# Refining a minibinder against spermidine N(1)-acetyltransferase

The target was spermidine N(1)-acetyltransferase from Planctomycetia.

Target sequence: MNDRLPITTERLSLRRLQPNDTAALLAVYGNEDNARFEFSPAWSAEQVNDLIYSQSDVYLGDPGVPFTLAAIENASEALVGSVQITINSVEDRQGELGFAFNPHFGGRGLATEAVNAALGYAFSAMELHRIFAGVDTRNERSWRLMERIGMRREAHFIHASLEGDEWIDDFTYAMLEDEWQATNTT

Starting binder sequence: MKPFEGTLRKLRRRLMRMPPSLFPPEEEVLEEALERMNLSPEEEEEFIREFRRLYRSAKELREAAR

The two are predicted to dock like this:
Amino acid sequence: MNDRLPITTERLSLRRLQPNDTAALLAVYGNEDNARFEFSPAWSAEQVNDLIYSQSDVYLGDPGVPFTLAAIENASEALVGSVQITINSVEDRQGELGFAFNPHFGGRGLATEAVNAALGYAFSAMELHRIFAGVDTRNERSWRLMERIGMRREAHFIHASLEGDEWIDDFTYAMLEDEWQATNTT
Amino acid sequence: MKPFEGTLRKLRRRLMRMPPSLFPPEEEVLEEALERMNLSPEEEEEFIREFRRLYRSAKELREAAR
């Protein structure tokens, strides 16, 4: 099936995962801070390889499984992160956003550029109406990114979990197709 | 509000970011989560029930798509 990839931005190409992405993706998924905010151990190289292999069986529009894009910096050809869109409901055209980036490439606006482009892809190629994302409020970099793109904070879950002796909050952000188009087309 | 609702949200997000065929074993995820929390016995029992429901529902979503 034609998935209309790769797509390009000013500095990035978004494409499907490839077998030689293991080391670069391990820098993303094997990062303990990224894993901690997802209530997960850091991933092993084997888990990264399994994800890469699984993506060859994921069709555009399949619900309930992540559709994973690698974000590649054009100038260096470096993989800087990944963006995932999971279709939660085909009938209601609802999708869920996930993303993680190699902190080595932080502070340059690359993550914002990648996630914004991935949203455009999801609204068009995946025909979604609404995309949402949950985030641990301690993950400031992630929810500030979502605000910069123009996603709206729809929920604040105060003291929604207890980790050891610490009460933790959660946010939910969302965006509609026409909201994305209003800020990304002329 | 239950002291584990946020944890269930995080675990759901974690599972939705991976294909169901790659889900870690249900019991392994459960043990990892309980290790990070400080729940009473009653809270633990309820969390386990809700987590199992969540985990199994996430696996079913892909099968329904075929």
């Amino acid at each position: 099936m034609n998935d209309r990839l790769p797509i390009t931005t000013e500095r990035l190409s978004l494409r499907r995962l490839q077998p030689n992405d293991t080391a670069a993706l391990l820098a993303v998924y094997g990062n303990e801070d990224n894993a901690r905010f997802e209530f997960s151990p850091a991933w092993s190289a084997e888990q990264v390889n399994d994800l890469i292999y699984s993506q060859s069986d994921v069709y555009l529009g399949d619900p309930g499984v992540p559709f994973t894009l690698a974000a590649i910096e054009n100038a260096s050809e470096a993989l800087v992160g990944s963006v995932q869109i999971t279709i939660n409901s085909v009938e209601d055209r609802q999708g869920e956003l996930g993303f993680a980036f190699n902190p080595h490439f932080g502070g340059r606006g690359l993550a914002t550029e990648a996630v914004n482009a991935a949203l455009g892809y999801a609204f068009s190629a995946m025909e979604l109406h609404r995309i949402f994302a949950g985030v641990d409020t301690r993950n400031e970099r992630s929810w500030r990114l979502m605000e910069r793109i123009g996603m709206r904070r729809e929920a604040h879950f105060i003291h929604a979990s207890l980790e050891g002796d610490e009460w933790i909050d959660d946010f939910t952000y969302a965006m509609l197709e026409d909201e994305w188009q209003a800020t990304n087309t002329t | 509000m239950k002291p584990f609702e946020g944890t269930l949200r995080k675990l759901r997000r974690r599972l939705m970011r991976m294909p169901p065929s790659l889900f870690p074993p249900e019991e392994e995820v459960l043990e990892e989560a309980l290790e990070r929390m400080n729940l009473s016995p009653e809270e633990e029992e309820e969390f386990i029930r809700e987590f199992r429901r969540l985990y199994r529902s996430a696996k079913e979503l892909r099968e329904a798509a075929r």

All structures and outcomes described here were computed, not measured.

## The binder's first helix and outlying contacts

The first variant combined binder mutations F4I and K10H, and its predicted affinity was compromised. F4 had only grazed target A160, but K10 had lain against target F39 and formed salt bridges with target D136 and E163. Histidine, shorter and mostly neutral, probably could not replace those bridges, although no reliable pose emerged to confirm this. The starting design remained the parent sequence.

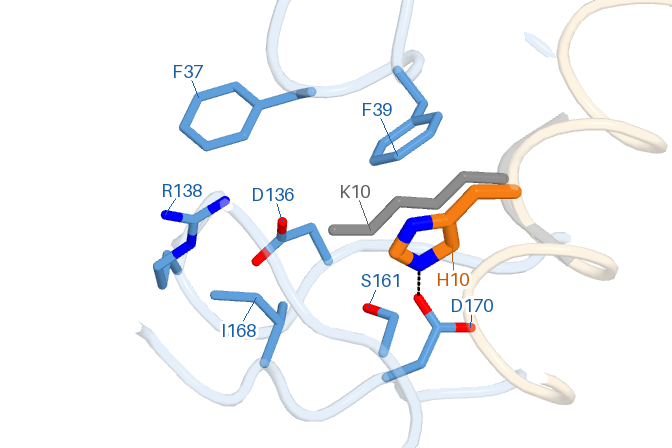
K10H near target F39, D136 and R138, with the old side chain in gray, the new one in orange and target residues in blue. These views use one predicted model apiece and draw its polar contacts as dashes; the text follows the consensus of the predictions, so the two can differ.

Introducing L11I and L61R into the binder increased its predicted affinity. Isoleucine kept the hydrophobic contact that leucine had made with target F39. R61 had no steady partner where L61 had touched target G64, and binder A65 lost its contact with target P63. These changes did not explain the gain. Both mutations entered the parent sequence.

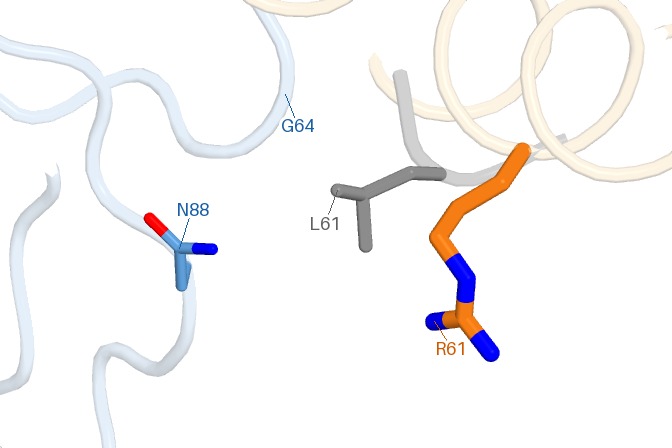
L61R with target G64 and N88.

Computationally, the binder carrying P19A and R66H bound far less favorably than the parent sequence and was dropped. P19 had nestled against target L51, S54 and P66, whereas alanine only brushed the latter two. Binder position 66 went from no steady contact to a faint one with target D62. Losing the proline ring, with its nonpolar surface and rigidity, was the likelier cause.

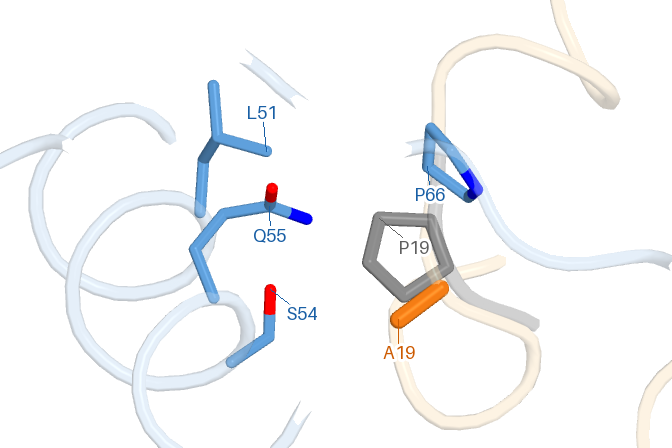
P19A with target L51, S54 and P66.

The M16L/R36Q variant showed greatly reduced predicted binding and was discarded. M16 had rested on target T86 and hydrogen-bonded to it through its own backbone. Binder R36 had covered target F39 and shared a backbone hydrogen bond with target G164. Branched leucine and shorter glutamine may have fitted these surfaces poorly, but the variant could not be placed with confidence.

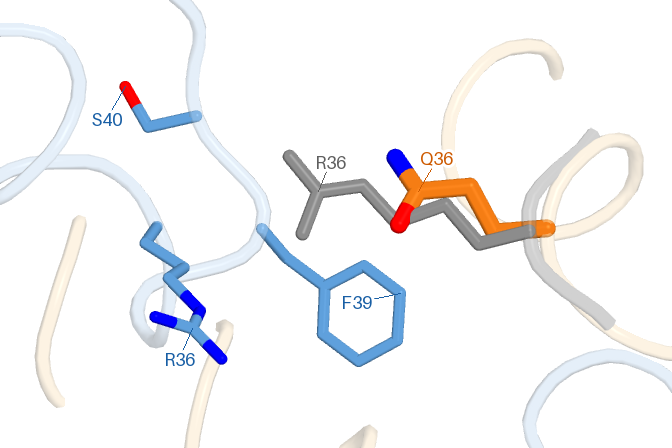
Binder mutation R36Q with the target's R36, F39 and S40.

The E5K/P20L variant seemed, in the prediction, to bind much less strongly than the parent sequence, which was kept. The backbone hydrogen bond from binder position 5 to target A160 faded to a light touch, and position 20 lost its marginal contact with target G64 and V65. Binder L22 gained target W43, while binder R17 stopped packing against target E38. Together, these changes suggested a shift in how the binder sat.

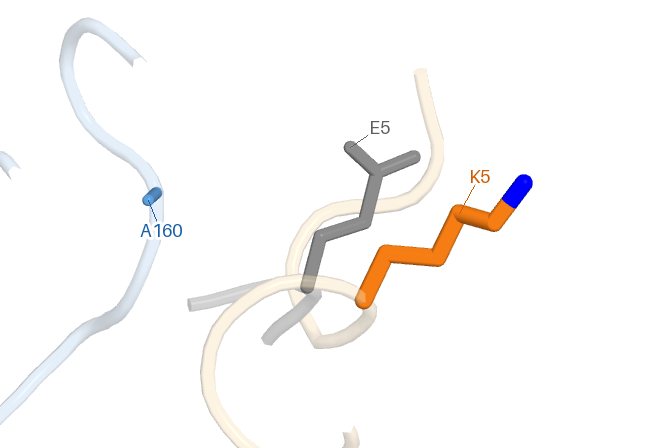
E5K beside target A160.

## The target's strands and neighboring surfaces

For R13K with R36E, predicted affinity was severely compromised, and neither mutation was retained. R13 had lain across target G134 and V135 and formed a salt bridge with target D170, while binder R36 had engaged target F39 and G164. No dependable pose was found. Lysine preserved the charge at position 13, so arginine's shape there, the charge reversal at position 36, or both may have mattered.

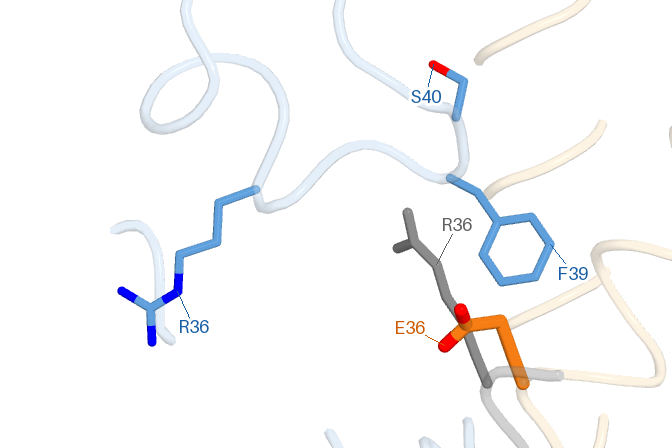
Binder mutation R36E with the target's R36, F39 and S40.

Introducing R9F and L22Y sharply decreased predicted affinity, so the parent sequence stood. R9 had leaned on target F157, and L22 on target D50 and L51. Rigid aromatic rings may have been too bulky for these sites, although the modelled complex was too uncertain to show it.

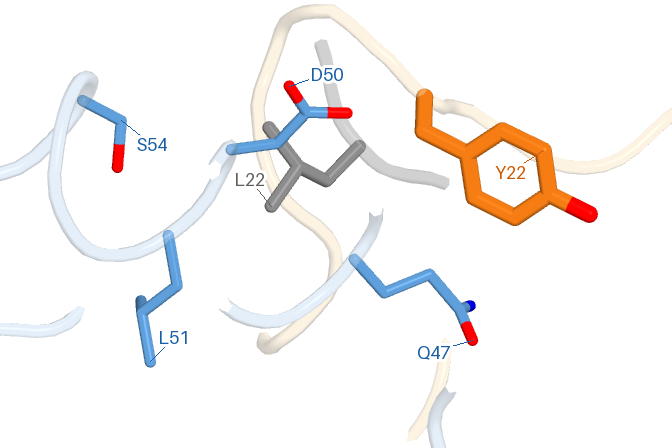
L22Y with target Q47, D50, L51 and S54.

Computationally, the binder carrying R12M and M16Q bound very unfavorably compared with the parent sequence and was set aside. Methionine could not reproduce the salt bridge from R12 to target E96, and glutamine put a polar amide where M16 had covered target T86. Either might have been costly, but the new contacts could not be assigned.

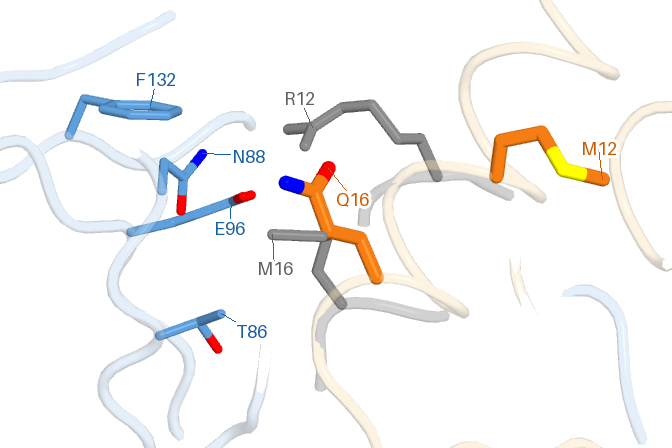
M16Q and R12M with target T86, N88, E96 and F132.

The E5I/A33L variant showed much weaker predicted binding and was rejected. E5 had bonded to the backbone of target A160, and the small A33 had sat against target F39. Leucine may have crowded that ring, though there was no trustworthy pose to check.

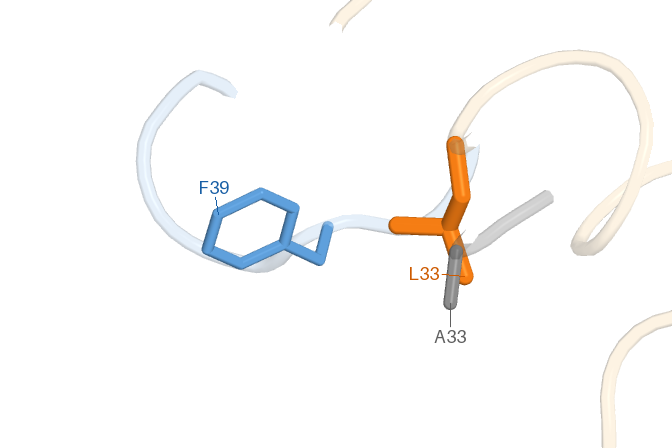
A33L beside target F39.

The E5L/L22F variant appeared, as modelled, to bind far less strongly than the parent sequence and was not kept. L5 lost the backbone hydrogen bond to target A160. F22 still met target D50 but no longer target L51, and binder R17 lost its packing against target E38 and G98. Greater hydrophobicity apparently did not compensate for poorer fit.

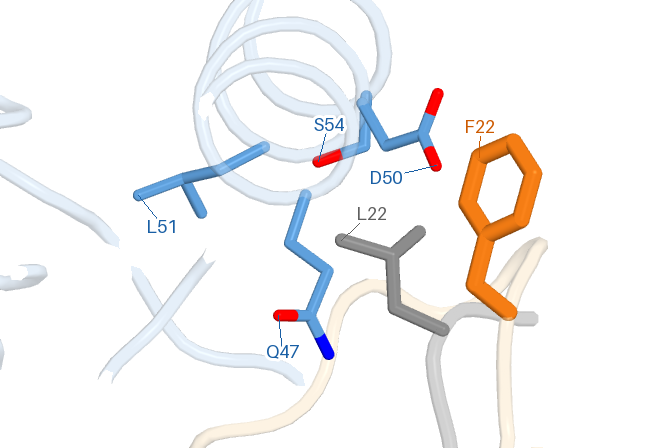
L22F with target Q47, D50, L51 and S54.

For R13M with R66W, predicted affinity was heavily compromised, leaving the parent sequence in place. Binder R66 had lacked a steady partner, whereas R13 had paired with target D170. Loss of that charge pair was the simpler explanation, but the variant's placement was unresolved.

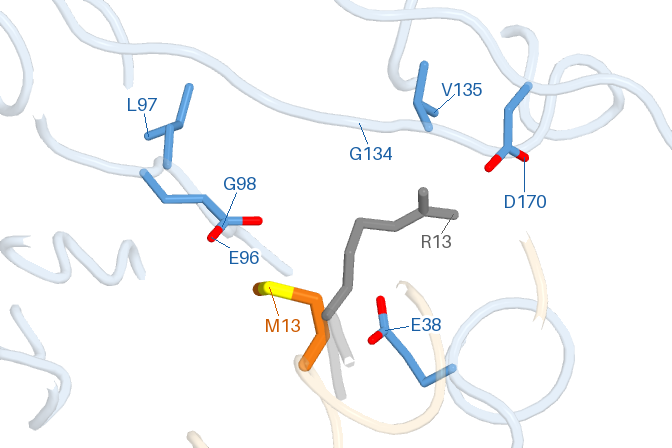
R13M with target G134, V135 and D170 among the surrounding residues.

Introducing R9K and R13I decreased predicted affinity, and the pair was dropped. K9 exchanged packing against target F157 for a hydrogen bond to target T172. I13 still touched target G134 but lost target V135 and the salt bridge to target D170. Packing also lapsed between binder R17 and target E38, and between binder E32 and target P41. The new hydrogen bond apparently could not offset these losses.

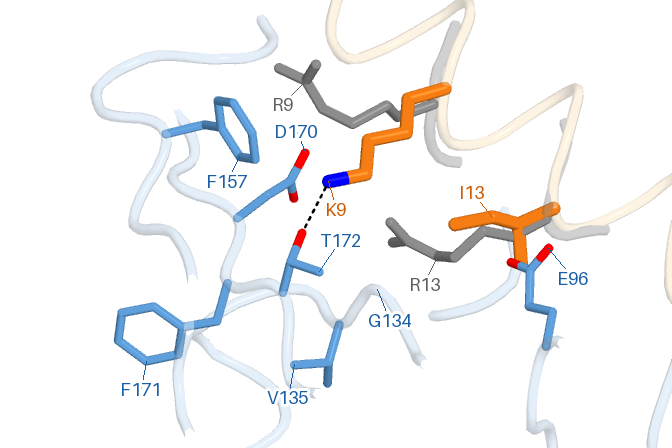
R13I and R9K with target G134, V135, F157, D170 and T172.

Computationally, the binder carrying R17F and R62A bound favorably compared with the parent sequence. R17 had formed a salt bridge with target E38 and hydrogen bonds with target Q84. Phenylalanine gave these up and settled against target Q84, T86, E96, L97 and G98, suggesting that this strand surface suited a flat ring. A62 lost arginine's hydrogen bond to the backbone of target G64. Binder L22 gained target W43, while binder E32 left target P41. R17F was the more plausible contributor, but it was not tested alone, and both mutations were carried forward.

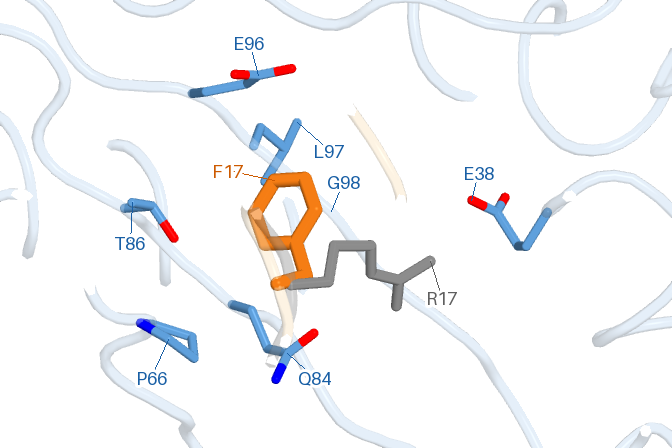
R17F with target E38, Q84, T86, E96, L97 and G98.

## The binder's outer surface and the patch around target E96

The E31R/S57R variant showed essentially unchanged predicted binding and was not adopted. Neither position held a steady target contact before or after. Elsewhere, binder E32 and N38 gained contacts with target P41 and G164, respectively, while binder R66 lost a salt bridge that the current parent sequence made with target D62.

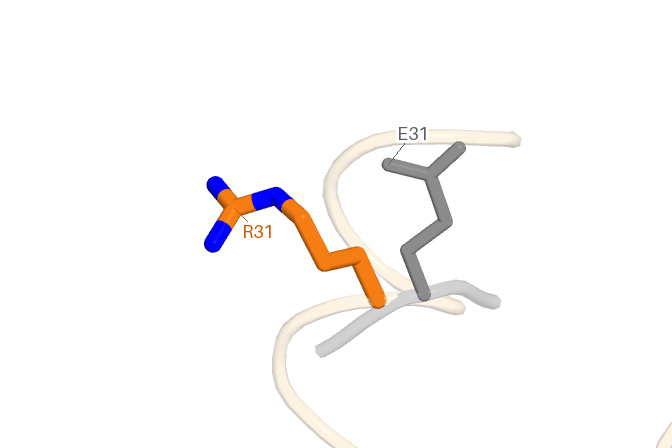
E31R, with no target residue close enough to be drawn.

The R12Q/M16F variant seemed, by computation, to bind much less strongly than the parent sequence and was discarded. F16 preserved methionine's interactions with target T86 and also reached target N88 and E96, and binder E32 regained target P41. However, Q12 lost the salt bridge to target E96, and binder R66 lost its bridge to target D62. The added packing may have been worth less than the charge pairs.

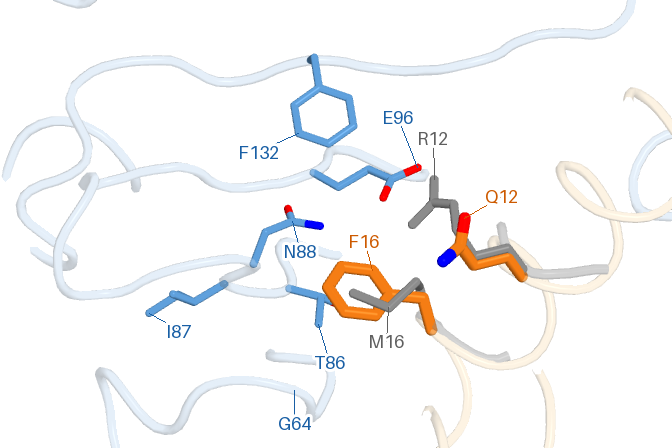
M16F and R12Q with target T86, N88, E96 and F132.

For E50R with A58Q, predicted affinity was improved, and both mutations joined the parent sequence. Neither position, both in the binder's third helix, contacted the target steadily before or after. Binder R61 gained a hydrogen bond to the backbone of target G64, and binder E32 met target P41. The benefit was probably indirect, perhaps through the positioning of that helix.

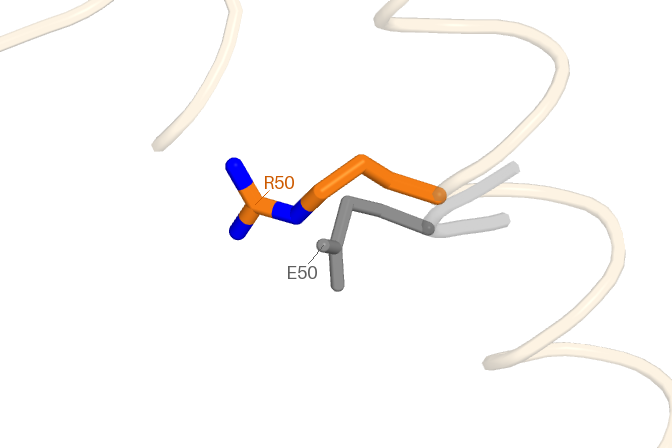
E50R, with no target residue near enough to be shown.

Introducing E43D and E44R left predicted affinity about the same, and the parent sequence was retained. These third-helix positions had no steady target contact in either form, consistent with their tolerance of a shorter side chain and a reversed charge.

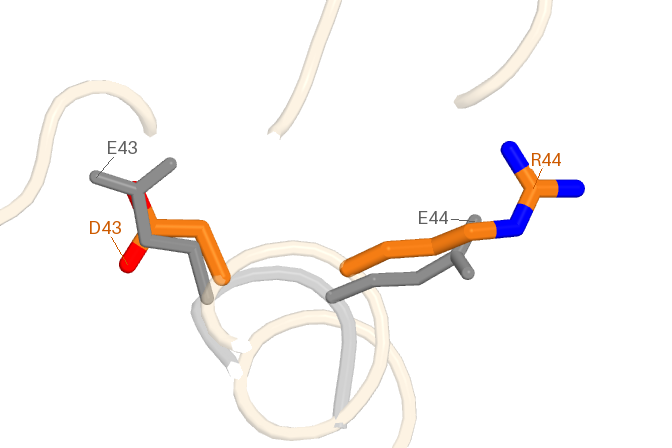
E43D and E44R, with no target residue within drawing range.

## The interface as a whole

The best design carried L11I, R17F, E50R, A58Q, L61R and R62A. It was predicted to bind far better than the starting design, with a confidently modelled interface.

Final binder sequence: MKPFEGTLRKIRRRLMFMPPSLFPPEEEVLEEALERMNLSPEEEEEFIRRFRRLYRSQKERAEAAR

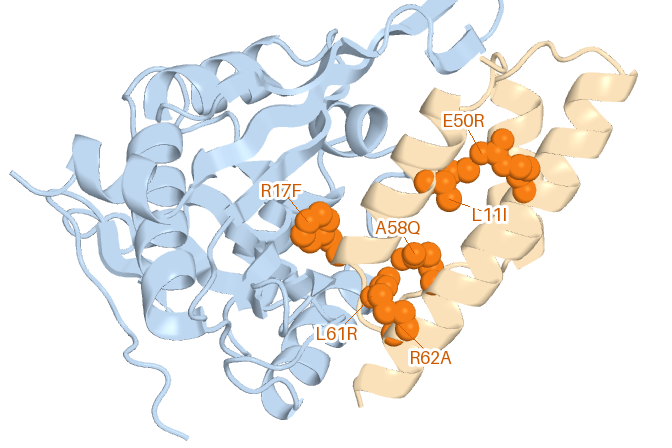
The final complex, with the target in pale blue, the binder in pale orange and side chains that differ from the start as orange spheres.

The predictions favored a first helix that offered long, positive side chains to the target's acidic residues: K10 to target D136 and E163, R12 to target E96, and R13 to target D170. Every variant that altered one of these fared worse, even with lysine at position 13. Position 17 differed, since the favored design placed an aromatic ring there against the target's strands, beside a flexible M16 on target T86.

Around this core, the predictions favored close-fitting shapes. Binder T7, K10, I11, A33 and R36 surrounded target F39, and binder R9 lay on target F157. In the loop after the first helix, M18, P19 and L22 together covered target W43, L51 and P66. Backbone hydrogen bonds tied binder P3, E5 and G6 to target L162 and A160, while binder R61 reached the backbone of target G64.

The predictions argued against aromatic residues at binder positions 9, 16 and 22, extra bulk at 33, and replacement of E5, M16, P19 or R36, whereas charge changes away from the interface were tolerated at 31, 44, 50 and 57. Because mutations were always made in pairs, each single-position preference remained an inference.